The starting design is a 78-residue, five-helix minibinder set against an anti-sigma factor antagonist from Micromonospora. Nothing here comes from a lab: the structures and the effects of the edits are all computed.

Target sequence: MREREERFHVETSVSDDAVCVRAVGVVDIATVAAFRAALWAAPARPELRVDLSGVRVLSAAGVRTLVAARLWVRAQGGELVLVDPPPVVERVLRATGLRRVMPVVAGAAPERLLAAV

Starting design: SKSFKELLFEAADEDGDYEDLKKAAQKIYDESTDPQLKKYAKEYIKALEKGEGDPYKVIIKFADYLGVDLGELVEYFN

Residues belong to the binder unless marked as the target's. Helix 4 lies across a largely nonpolar patch: P55, Y56 and I59 gather around target T96, Y56 also reaches target V63, V67 and L98, and I60 meets target A60 and R64. In helix 5, L70 and V74 flank target V92, while Y44 in helix 3 hydrogen-bonds to the backbone of target A95. Around these lie the target's arginines, with E75 paired to R91, D20 to R94, and D15 and Y18 resting against R100. Each candidate is built on, and compared with, the best design so far, called the reference.

Upon F9->Y + I59->T + E75->D, the complex is predicted to form far less readily. No reliable pose emerges. In the reference, F9 has no lasting target contact, I59 leans on target T96, and E75 forms a salt bridge with target R91. A smaller, polar residue at 59 or a shorter acid at 75 could each be costly, but this candidate cannot separate the three edits.

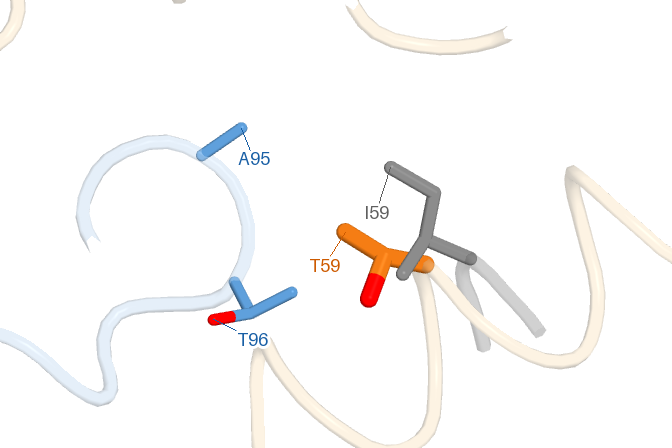
I59->T near target A95 and T96, with the old side chain gray, the new one orange and target residues blue. Here and below, any dashes link polar atoms that lie close in one sampled model; the discussion ignores those that don't recur across predictions.

Against the target, N78->W makes for a worse predicted binder. The terminal asparagine only grazes target R91, and tryptophan finds no lasting partner. The pose moves and I59 picks up target A95, but the large ring seems to add no useful surface of its own.

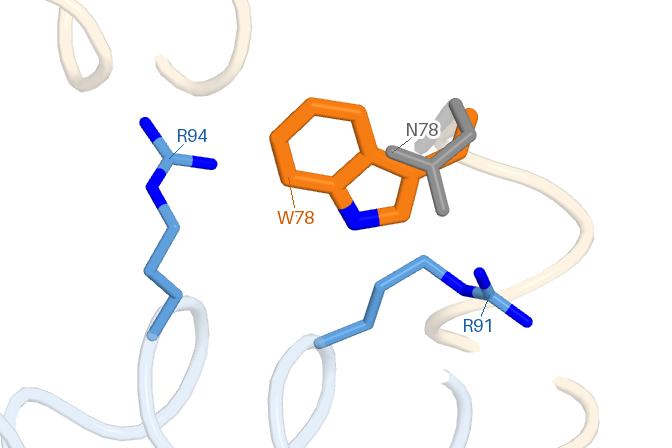
N78->W beside target R91 and R94.

The way I read the prediction, L70->D is a large loss for binding. Leucine in helix 5 sits against target S59 and V92, whereas the aspartate variant has no dependable placement. A carboxylate beside a valine would probably shed water without gaining a charged partner.

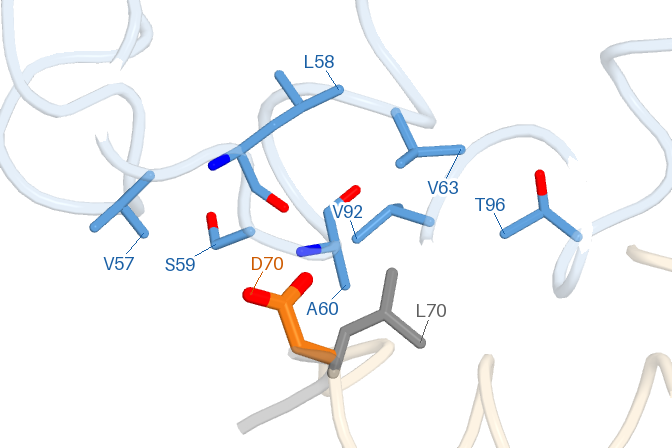
L70->D among target residues including S59, A60 and V92.

The L21->F + L48->F + E75->Q variant, set against the reference, is predicted to be a much weaker binder. F21, in helix 2, adds target R91 to the leucine's contacts with target R94 and A95. F48, in helix 3, settles against target G97 and R100, where leucine merely brushed the arginine. Q75, however, gives up the salt bridge to target R91. In the shifted pose D17 pairs with target R94, but Y18 leaves target R94 and R100. The new contacts may not repay the lost ones, though no single edit can be blamed.

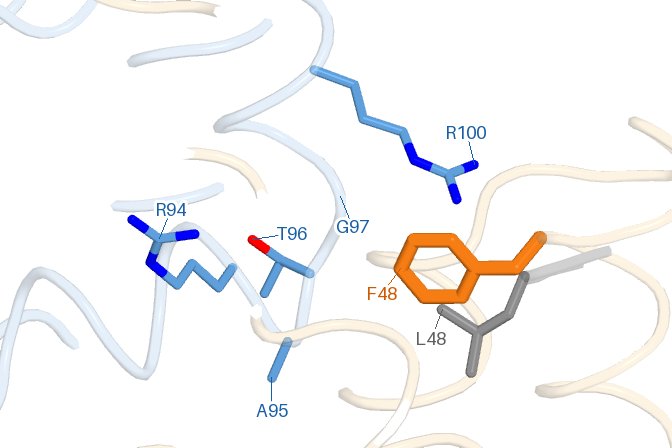
L48->F near target R94, G97 and R100.

With L70->W, predicted target binding is sharply diminished. The leucine's contacts with target S59 and V92 give way to an uncertain pose. Since tryptophan is hydrophobic too, size and shape likely matter here as well as polarity.

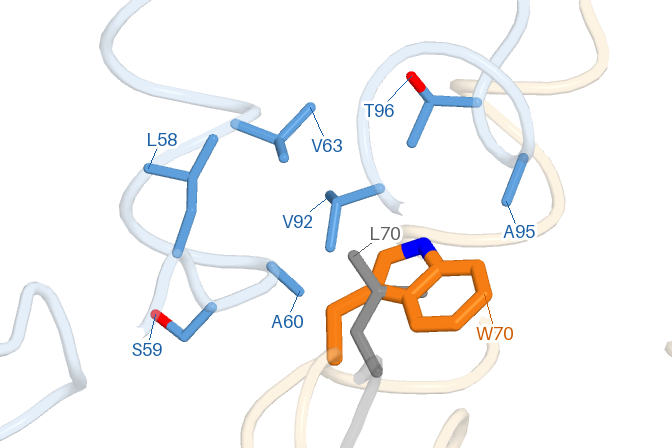
L70->W among target residues including S59, V63 and V92.

Upon V74->I, the modelled complex forms less readily. Valine in helix 5 touches target R91, V92 and A95, and isoleucine keeps only the last two. One extra carbon appears enough to disturb a close fit.

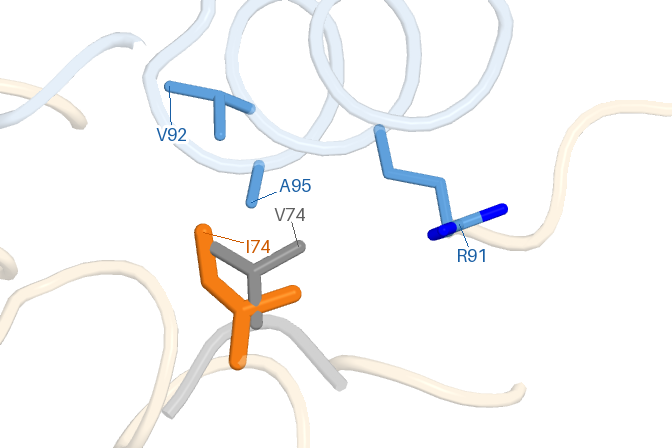
V74->I against target R91, V92 and A95.

Against the target, L70->H makes for a far worse predicted binder. Again the model cannot place the binder with confidence. A flat, polar ring, like the acid and the bulky indole, seems a poor substitute for a medium aliphatic side chain beside target S59 and V92.

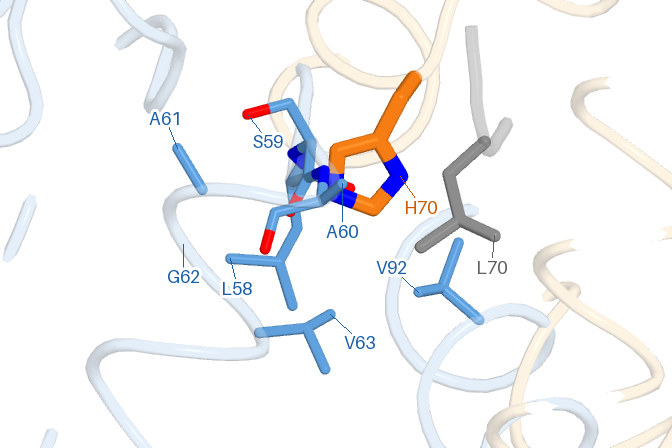
L70->H near target S59, A60 and V92, with the variant laid onto the earlier design's pose.

As I see it, Y18->D is a large predicted loss for binding. The tyrosine, in the loop after helix 1, lies against both target R94 and R100. Aspartate makes a salt bridge with target R100 alone, the pose shifts, and L21 also loses target R94. An aromatic ring can cover the long arginine side chains, which may be worth more here than an exposed ion pair.

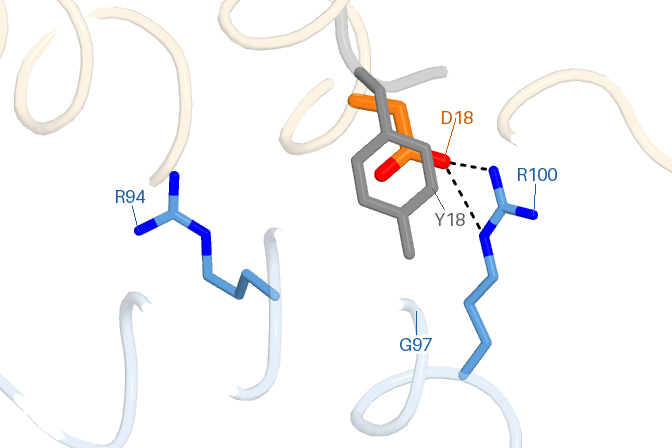
Y18->D with target R94, G97 and R100.

The L73->F variant, set against the reference, is predicted to be a stronger binder. Neither side chain at this helix 5 position keeps in contact with the target, so the contacts do not explain the gain. Better packing within the binder is one possibility. F73 is carried forward.

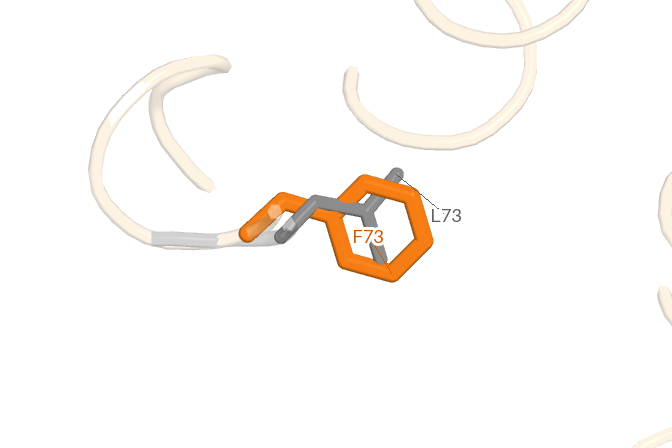
L73->F, with no target residue close enough to be drawn.

With P55->A, predicted target binding is enhanced. Proline in helix 4 rests on target T96 and G97, while alanine instead makes a backbone-to-backbone hydrogen bond with target T96, as Y56 already does. Proline has no amide hydrogen to donate, so freeing that group plausibly accounts for the gain. A55 joins the reference.

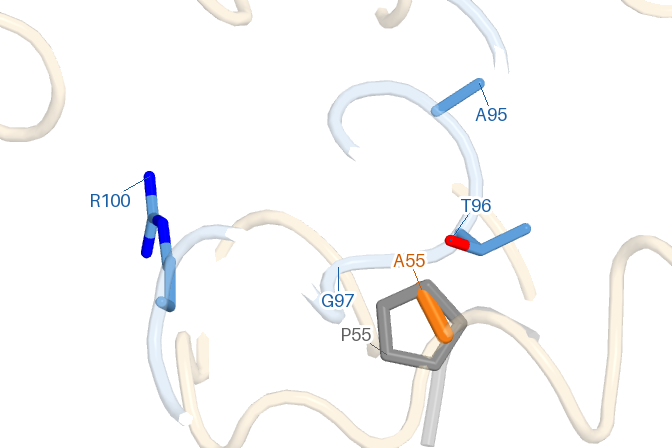
P55->A beside target A95, T96, G97 and R100.

Upon A11->S + D13->E + Y40->L, the complex is predicted to form more readily. In helix 1, A11 has no lasting target contact, but S11 hydrogen-bonds to target R99 and to the backbone of target R99 and V104, and lies against target P103. F4 now reaches target E79, V81 and P103. E13 drops the salt bridge that D13 makes with target R100, and position 40 in helix 3 stays out of contact. The serine's hydroxyl is an appealing explanation, but it is not tested alone. All three edits are kept.

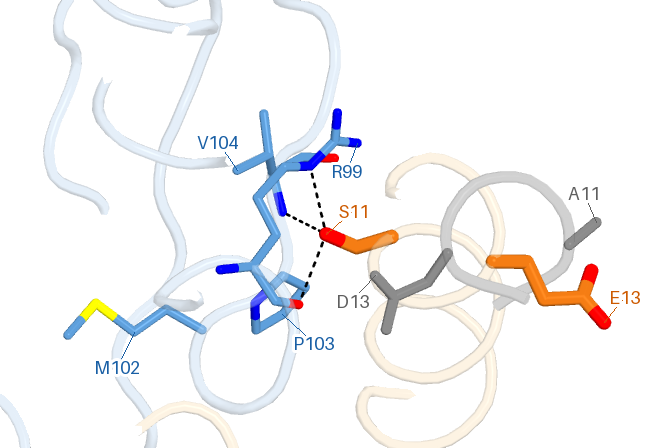
A11->S and D13->E near target R99, M102, P103 and V104, with the old binder laid onto the new pose.

Against the target, V74->L makes for a far worse predicted binder. Leucine touches target R91, V92 and A95 just as valine does, yet E75 no longer lies along target R91, and S11 loses its hydrogen bonds to target R99. Together with the isoleucine result, this suggests that a larger side chain at 74 unsettles the fit, here as far away as helix 1.

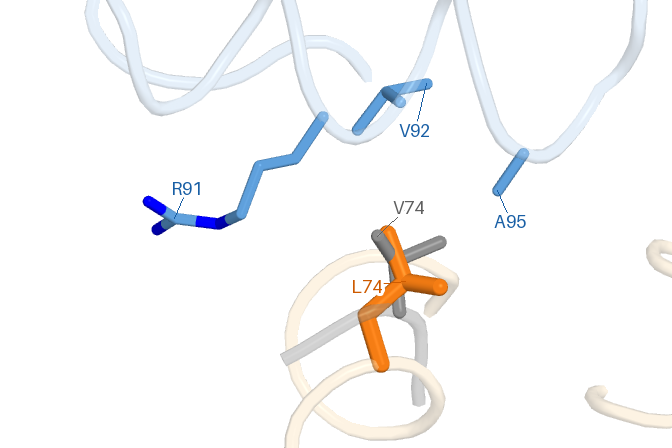
V74->L against target R91, V92 and A95.

To my eye, D15->W + G53->A + E75->D is a large predicted loss for binding. In the reference, D15 in helix 1 now forms a salt bridge with target R100, despite lying near the like-charged target E90. Tryptophan rests on target R94 and R99 but forfeits that bridge. A53 presses on target V101, which the loop glycine only skims, and D75 keeps the salt bridge to target R91 with less side-chain contact. A12 also loses target R100, and S11 its bond to the backbone of target R99. Helix 1 seems to loosen, though any of the edits could contribute.

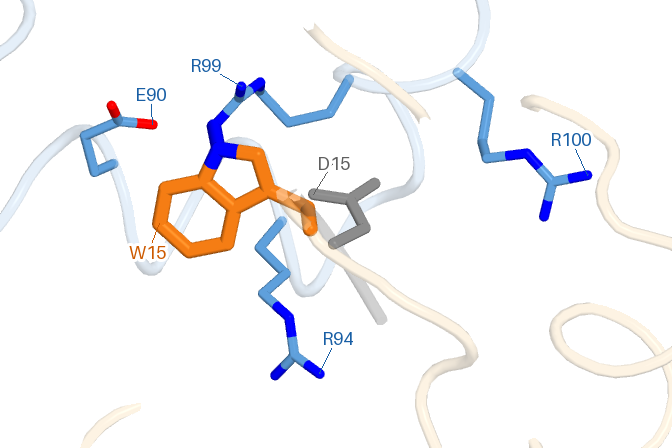
D15->W among target E90, R94, R99 and R100.

The D15->Q variant, set against the reference, is predicted to be a weaker binder. Glutamine removes the like-charge pairing with target E90 and hydrogen-bonds to target R94 and R100, but cannot form the salt bridge. Hydrogen bonds from A12 and G16 to target R100 disappear, as does the one from S11 to the backbone of target R99. The short acid probably helps organize this arginine-rich corner.

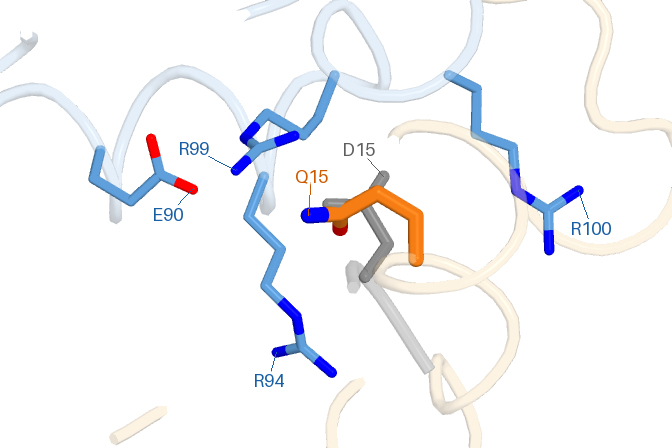
D15->Q among target E90, R94, R99 and R100.

With Y44->R + E52->R + L70->N, predicted target binding is greatly diminished. No trustworthy pose remains. In the reference, Y44 bonds to the backbone of target A95, E52 just reaches target V101 from a loop, and L70 now rests on target A60. Another polar residue at 70 fits the earlier losses, but two added arginines facing an arginine-rich surface could hurt as well.

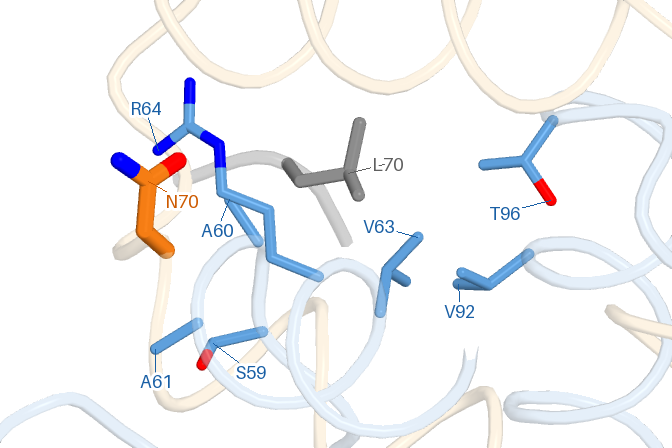
L70->N near target S59, A60 and V92, with the variant laid onto the earlier design's pose.

Upon A12->E + Y18->H + Y56->F, the modelled complex forms far less readily. The binder's placement becomes uncertain, and all three edits fall on interface residues. A12 and Y18 each touch and hydrogen-bond to target R100, while Y56 spans target V63, V67, T96 and L98. Glutamate may crowd position 12, histidine offers a smaller ring, and phenylalanine lacks a hydroxyl, but their shares of the loss are unknown.

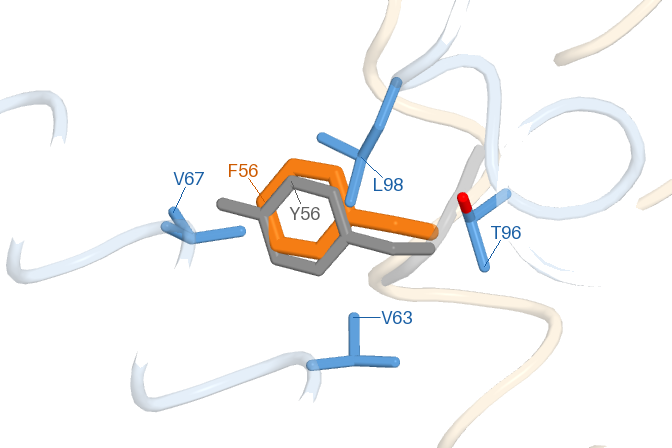
Y56->F against target V63, V67, T96 and L98.

The best design overall carries A11->S + D13->E + Y40->L + P55->A + L73->F. It is predicted to bind far better than the start, and its interface is modelled with confidence.

Final design: SKSFKELLFESAEEDGDYEDLKKAAQKIYDESTDPQLKKLAKEYIKALEKGEGDAYKVIIKFADYLGVDLGEFVEYFN

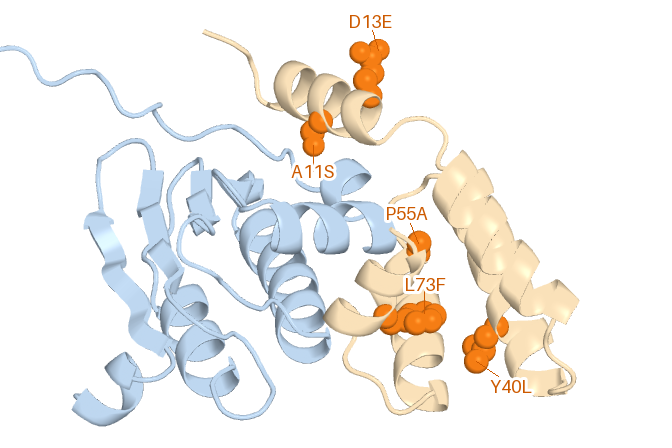
The final complex, with the target pale blue, the binder pale orange and side chains that differ from the start as orange spheres.

For this target, the predictions favor a closely fitted nonpolar center, with Y56, I59 and I60 over the patch around target V63 and T96, leucine at 70 and valine at 74. Larger side chains at 74, and charged or ring-bearing ones at 70, are best avoided. Position 55 does better with alanine, whose backbone can bond to target T96, than with proline. Outside the contact surface, phenylalanine is preferred to leucine at 73.

At the rim, the predictions favor aspartate at 15 and tyrosine at 18 against target R94 and R100, so neutralizing the first or trading the second for an acid is discouraged. The best model also keeps D20 and E75 paired with target R94 and R91, and lays F4, L7, L8 and the small polar S11 around target P103, although none of these is tested alone. Adding bulk merely to reach more of the target, as with tryptophan at 78, finds no support.